Researcher: The target is a DUF1643 domain-containing protein from Cyanophyceae. Its site combines helices and loops, with several arginines alongside aromatic and aliphatic side chains.

The target sequence is: MSAAIAPDGLYRYSLTRVWDTDLPCIGFIMLNPSTADATKDDPTIRRCINFARNWGYGSIEVGNLFAYRATDWLVLRRVFDPVGCENDSYLMRMQQSVEKIVIGWGNYGSWQQRDKSVLGFLSQGQVLHCLGVTLQGQPRHPLYVRGGAVLIPYREPGVVGGGSWKIPANN

The starting design, a 66-residue minibinder, is: QNEEERNIDRVVDVLEKFEEKLEKYSDNLIHKMMFAGLEYLDKGDYSDEDLMEFQEEKFKEFLAEQ

Structure prediction before any mutation:
């Protein structure tokens, strides 16, 4: 297990959990890290691990649209540099280490157009997946779907009649 | 399936019944509702009806704070 945390402790660029080195790795990209991390899991990380185990993966790699560590959106919103200078590099490298990327950053992902920026450089050679979409067409956070949810390809919002809370939450 | 996973699914089921109302509001409200529900279930052996009633009251409370 590991985490790439900036020297000042304010940014977490990646988090990795491994339980079976013979199975592939799956990536998760969410909104921003909480304060639990390198040696301690929080409910979000445990949820991601459980999804990944159920889907037949042996490890997860976790990244975020914003690398700044905050548990409260209101705190994140006031940060001068919520993205972090190394974050894009870590997200690009994730593509090389994981079999599949699951996105789940919610409606706040549109802040600073981070969703568009990250989709722009990740979707060049890979279909991104999600566990469902909000009414605004944003990918749902793993804590807000049932444990039996199935992965679906993500379609970027902008299509009339796109995204609904209900559509992908089947099992 | 451990107790945490079951409790998350129970809260998700309740939040889906608030789905239309939650779609008008922020991810911050969804977050508050999720963790309030998990904390409530951790304190006792509550039914799904108890959870729904608790979440209805918490929804009103959090909405008033917006």
């Amino acid at each position: 297990m590991s985490a790439a945390i900036a020297p000042d402790g304010l940014y977490r660029y990646s988090l990795t959990r491994v339980w079976d080195t013979d199975l592939p790795c799956i990536g998760f990209i969410m909104l921003n890290p909480s304060t639990a991390d390198a040696t301690k899991d929080d409910p979000t990380i445990r949820r991601c691990i459980n999804f990944a185990r159920n889907w037949g993966y042996g490890s997860i790699e976790v990244g975020n649209l914003f690398a700044y560590r905050a548990t409260d959106w209101l705190v994140l919103r006031r940060v001068f540099d919520p993205v972090g200078c190394e974050n894009d590099s870590y997200l690009m490298r994730m593509q090389q280490s994981v079999e599949k990327i699951v996105i789940g950053w919610g409606n706040y992902g549109s802040w600073q157009q981070r969703d568009k920026s990250v989709l722009g450089f990740l979707s060049q050679g890979q279909v991104l997946h999600c566990l469902g979409v909000t009414l605004q067409g944003q990918p749902r956070h793993p804590l807000y779907v049932r444990g039996g949810a199935v992965l679906i390809p993500y379609r970027e919002p902008g299509v009339v009649g796109g995204g609904s809370w209900k559509i992908p939450a089947n099992n | 399936q451990n107790e945490e996973e079951r409790n998350i699914d129970r809260v998700v089921d309740v939040l889906e019944k608030f789905e239309e109302k939650l779609e008008k509001y922020s991810d911050n409200l969804i977050h508050k509702m999720m963790f309030a529900g998990l904390e409530y279930l951790d304190k006792g052996d509550y039914s799904d009806e108890d959870l729904m009633e608790f979440q209805e009251e918490k929804f009103k409370e959090f909405l008033a704070e917006q």

How do they meet?

Modeller: The structures here are computed, so every binding effect is a prediction rather than a measurement. On binder helix 1, E4, E5, D9, D13 and E16 form salt bridges with the target's arginines R46, R47 and R146. Binder I8 and V12, together with I30, M34 and F35 on helix 2, cover a patch formed by target P43, L143, Y144 and V145. Binder D27 and N28 lie against target Y108.

Researcher: Does the binder attach better after S26→T/F35→Y?

Modeller: No, it is predicted to attach far less well. Binder S26, in a loop, grazes target Y108, while F35 rests on target P43 and L143. The variant has no reliable bound arrangement. A hydroxyl may suit that nonpolar patch poorly, but either change could be responsible.

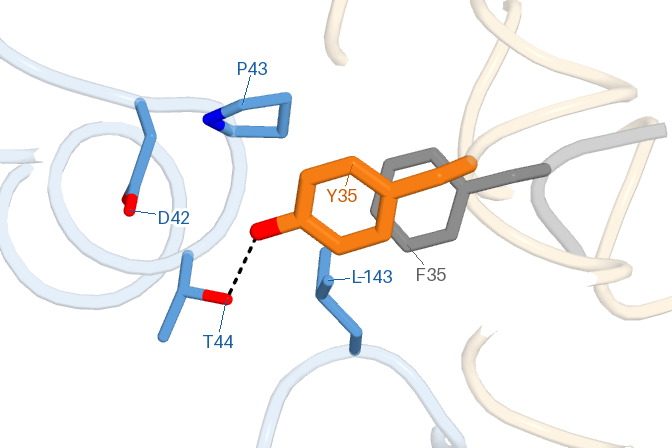
Binder F35→Y is shown near target D42, P43, T44 and L143, with the old side chain gray, the new one orange and target residues blue. The close-ups each come from a single predicted structure, whose polar contacts are dashed; the description keeps to bonds found in a majority of the models.

Researcher: Does E4→L/E5→D enhance affinity over the starting design?

Modeller: No, predicted affinity is diminished. Binder L4 touches target R46 but cannot form glutamate's salt bridge. The shorter D5 keeps its bonds to target R47 and N50 but stops packing against R47. The lost charge pair is a plausible cost, though it is not isolated.

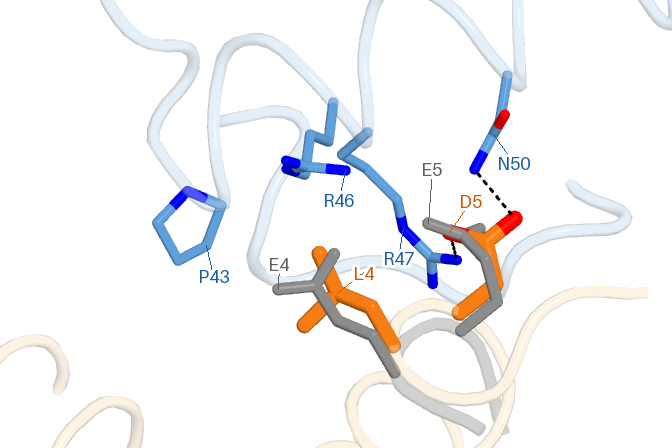
Binder E4→L/E5→D is shown with target P43, R46, R47 and N50.

Researcher: What is the verdict on E4→D/E5→K?

Modeller: Very unfavourable; modelled binding falls sharply. The binder cannot be placed with confidence, so its new contacts are unknown. Shortening the acid facing target R46 and putting a positive charge opposite target R47 could disrupt both salt bridges.

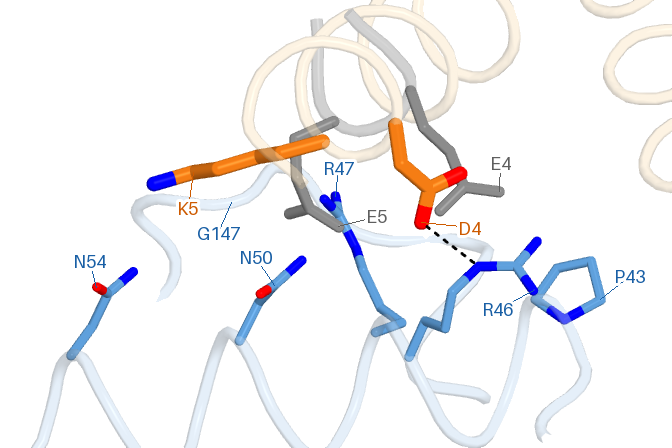
Binder E4→D/E5→K is shown with target P43, R46, R47, N50, N54 and G147.

Researcher: Is binding worse or better with I8→Y?

Modeller: Worse, in the prediction. Tyrosine keeps isoleucine's contacts with target R47 and L143 and adds packing on target P43 and a hydrogen bond to its backbone. However, binder E5 stops packing against R47, and binder N28 leaves target Y108 for D72 and W73. The bulky ring may shift how the binder sits.

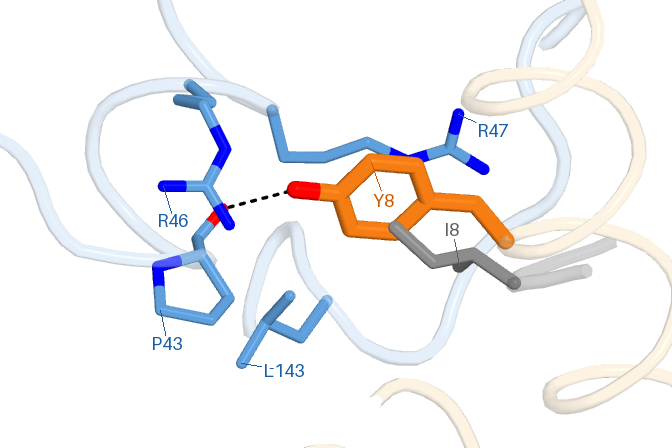
Binder I8→Y is shown with target P43, R46, R47 and L143.

Researcher: True or false: E4→R/D27→N strengthens binding.

Modeller: False; predicted binding gets much weaker, and no dependable complex emerges. Arginine replaces the acid paired with target R46, which could turn attraction into repulsion. Binder D27, which lies on target N107 and Y108 and bonds to the N107 backbone, also loses its charge and may contribute.

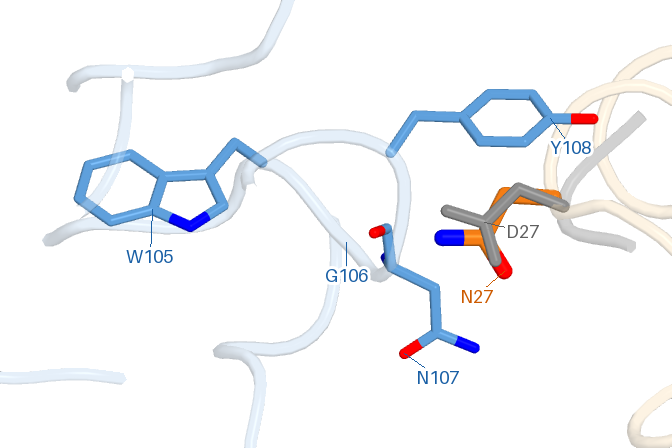
Binder D27→N is shown with target W105, G106, N107 and Y108.

Researcher: Does the binder attach better after E4→F/E19→A?

Modeller: No, it is expected to attach less well, so the start remains the best design so far. Binder F4 lies against target P43 and R46, without the salt bridge. Further along helix 1, A19 nearly loses the contact E19 makes with target W165. The ring's packing apparently fails to cover these losses.

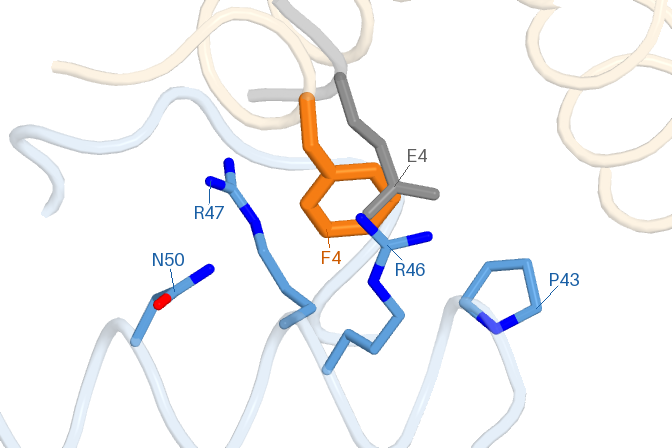
Binder E4→F is shown with target P43, R46, R47 and N50.

Researcher: Does the N28→D/M34→F variant show enhanced affinity?

Modeller: Yes, computed affinity is enhanced, and both changes carry forward. On helix 2, F34 reaches target L143 as well as the Y144 that methionine touches, although binder I8 loses L143. Binder D28 keeps asparagine's contacts with target Y108 but sits near the like charge of target D72. Broader aromatic packing seems the likelier benefit, but neither change appears alone.

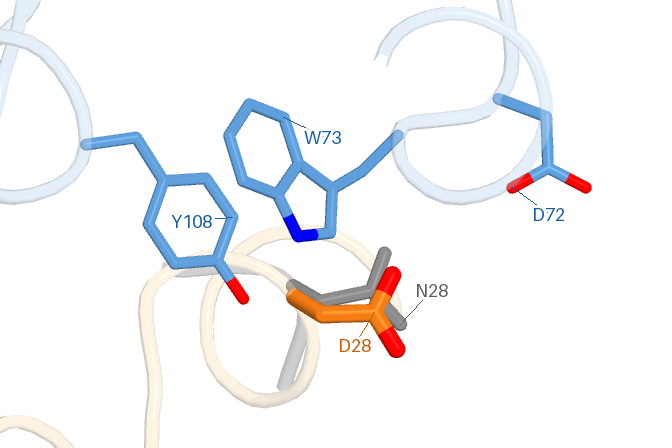
Binder N28→D is shown with target D72, W73 and Y108.

Researcher: What verdict would you give E4→D on that new design?

Modeller: Strongly unfavourable; predicted binding drops a long way. Binder E4 packs against target R46 and forms a salt bridge with it, whereas D4 makes no lasting target contact. The charge is the same, so the reach of glutamate's extra methylene appears to matter.

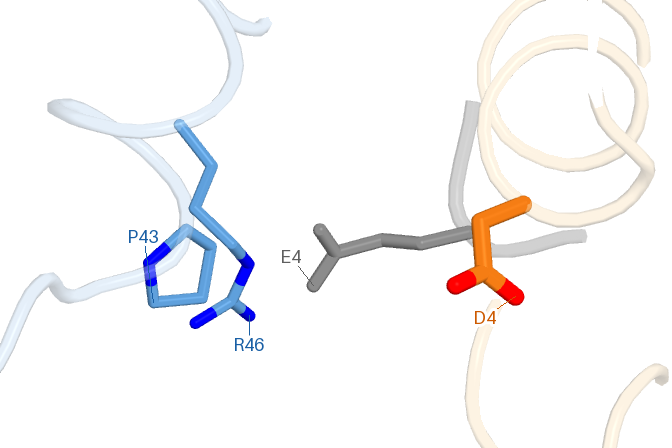
Binder E4→D is shown with target P43 and R46.

Researcher: Is binding worse or better with I8→M/S26→G?

Modeller: Better, as modelled, and this becomes the best design so far. Where binder I8 touches only target R47, M8 also reaches P43 and L143. A flexible chain may fit this space more easily than tyrosine's rigid ring. Binder G26 only brushes target Y108, as serine does, but may let the loop adjust: nearby, binder D27 gains a backbone hydrogen bond to Y108, and D28 meets target W73. Either change could supply the gain.

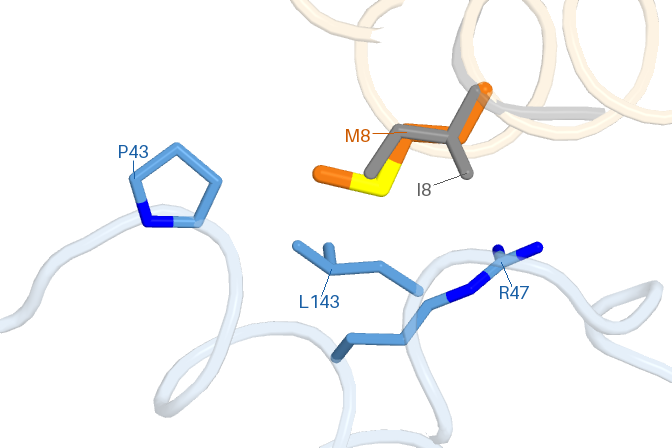
Binder I8→M is shown with target P43, R47 and L143.

Researcher: True or false: E20→W strengthens binding.

Modeller: False; predicted binding is essentially unchanged, and the change is not kept. Binder E20, on helix 1, has no stable target contact, and even tryptophan only skims target L135. Salt bridges gained elsewhere bring no clear benefit.

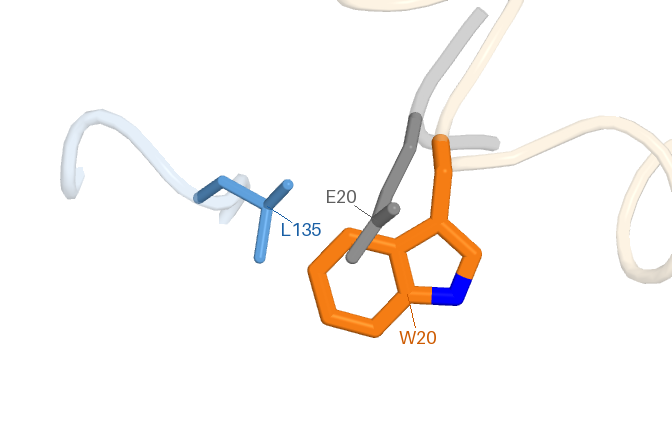
Binder E20→W is shown with target L135.

Researcher: Does the binder attach better after V12→Y?

Modeller: No, it is predicted to attach far less well. Binder V12 sits against target Y144 and V145. Tyrosine keeps both and adds target R146, so the contacts alone do not explain the drop. The space may simply suit a small side chain.

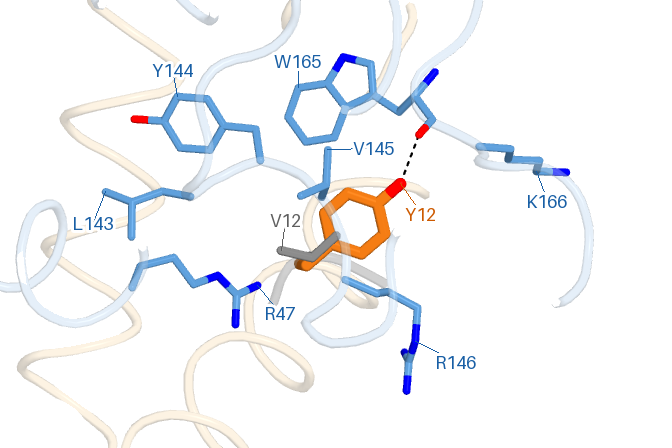
Binder V12→Y is shown with target R47, L143, Y144, V145, R146, W165 and K166.

Researcher: Does E19→D/F35→I enhance affinity over the best design so far?

Modeller: No, modelled affinity is diminished. Binder E19 by now forms a salt bridge with target R140, and D19 preserves it. Binder I35, however, loses target L143 and scarcely reaches P43, both of which phenylalanine covers. That lost packing is the more evident suspect.

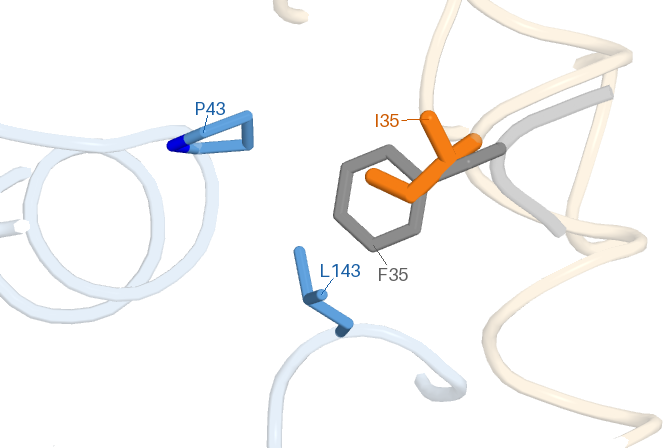
Binder F35→I is shown with target P43 and L143.

Researcher: What is the verdict on I30→E?

Modeller: Favourable; predicted binding goes up, and the change is kept. On helix 2, glutamate lies against target Y144 as isoleucine does, while binder E23 gains packing on target Q136 and a hydrogen bond to its backbone. Another acid may suit this arginine-rich site, but E30 shows no salt bridge, so the benefit could be indirect.

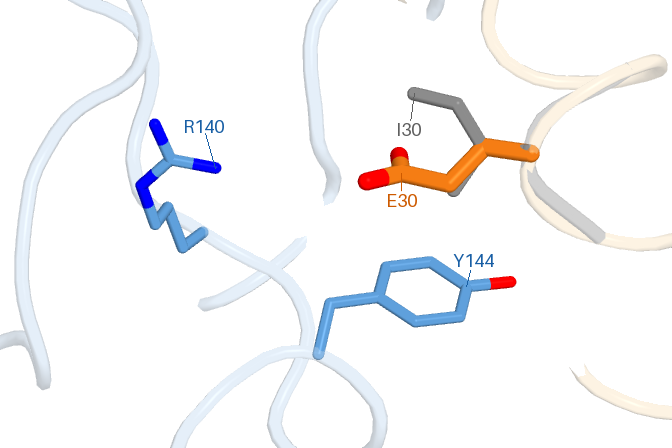
Binder I30→E is shown with target R140 and Y144.

Researcher: Is binding worse or better with E5→Q/D13→E?

Modeller: Neither; computed binding is about the same, and the pair is not kept. Binder Q5 replaces the salt bridge to target R47 with a hydrogen bond and packing, and still bonds to target N50. Binder E13 loses aspartate's salt bridge to target R146, but binder E16 gains one. These exchanges may balance out.

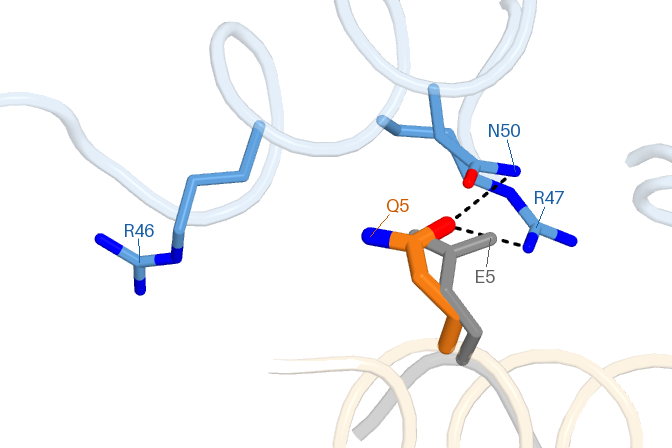
Binder E5→Q is shown with target R46, R47 and N50.

Researcher: True or false: E4→A/E23→F strengthens binding.

Modeller: False; binding is expected to be much weaker. Binder A4 loses hold of target R46. Binder F23, also on helix 1, stays against target L135 and Q136 but gives up glutamate's hydrogen bonds to target N107 and Q136. Both losses of polar contact may count.

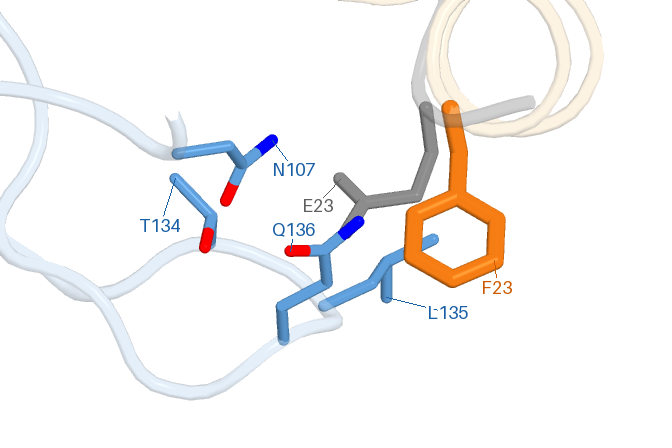
Binder E23→F is shown with target N107, T134, L135 and Q136.

Researcher: Does the binder attach better after F35→M/D42→A?

Modeller: No, it is predicted to attach about as before, so neither change is kept. Binder M35 retains target P43 but loses L143, while binder L38 comes onto P43 and binder H31 bonds to target Y144, perhaps compensating. Binder position 42, on helix 2, makes no persistent target contact with either side chain.

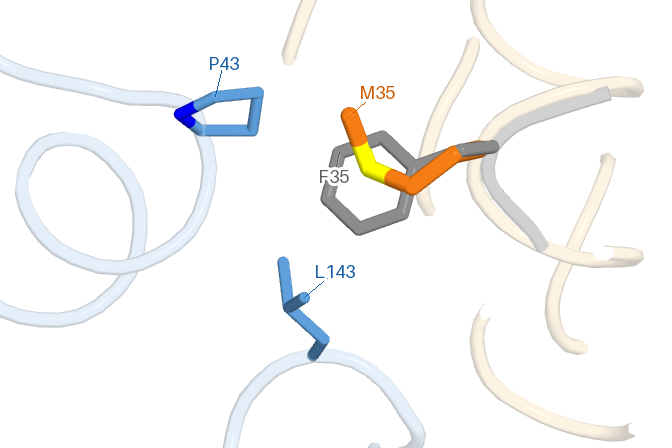
Binder F35→M is shown with target P43 and L143.

Researcher: Which design is best overall?

Modeller: The one carrying I8→M/S26→G/N28→D/I30→E/M34→F. It is predicted to bind far better than the start, with a confidently modelled interface.

Its sequence is: QNEEERNMDRVVDVLEKFEEKLEKYGDDLEHKMFFAGLEYLDKGDYSDEDLMEFQEEKFKEFLAEQ

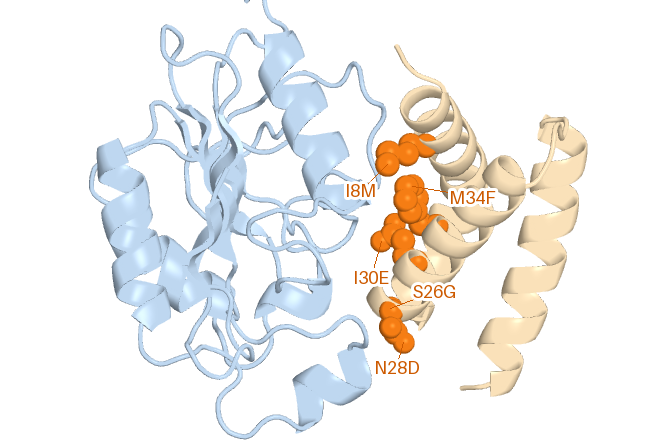
The final complex is shown with the target pale blue, the binder pale orange and the side chains that differ from the start as orange spheres.

Researcher: What does this target want from a binder?

Modeller: The predictions favour acids that reach its arginines. The clearest case is binder E4 against target R46: every design replacing it fares worse, including aspartate alone. Binder E5 and D9 pair with target R47, D13 with target R146, and E19 with target R140, although Q5 together with E13 is tolerated.

Over target P43, L143, Y144 and V145, they favour fitted nonpolar side chains on the binder: flexible M8, small V12, and aromatic F34 and F35, with methionine a possible alternative at 35. The support for positions 34 and 35, and for M8, comes from paired changes. Around that patch, they favour binder E30 beside target Y144, and the best design keeps E23 bonded to target N107 and Q136, with D27 and D28 against target Y108.

They argue against shortening or removing the acid at binder position 4 and against tyrosine at 8 or 12. Less certainly, they disfavour positive charges facing target R46 and R47, and tyrosine or isoleucine at binder position 35.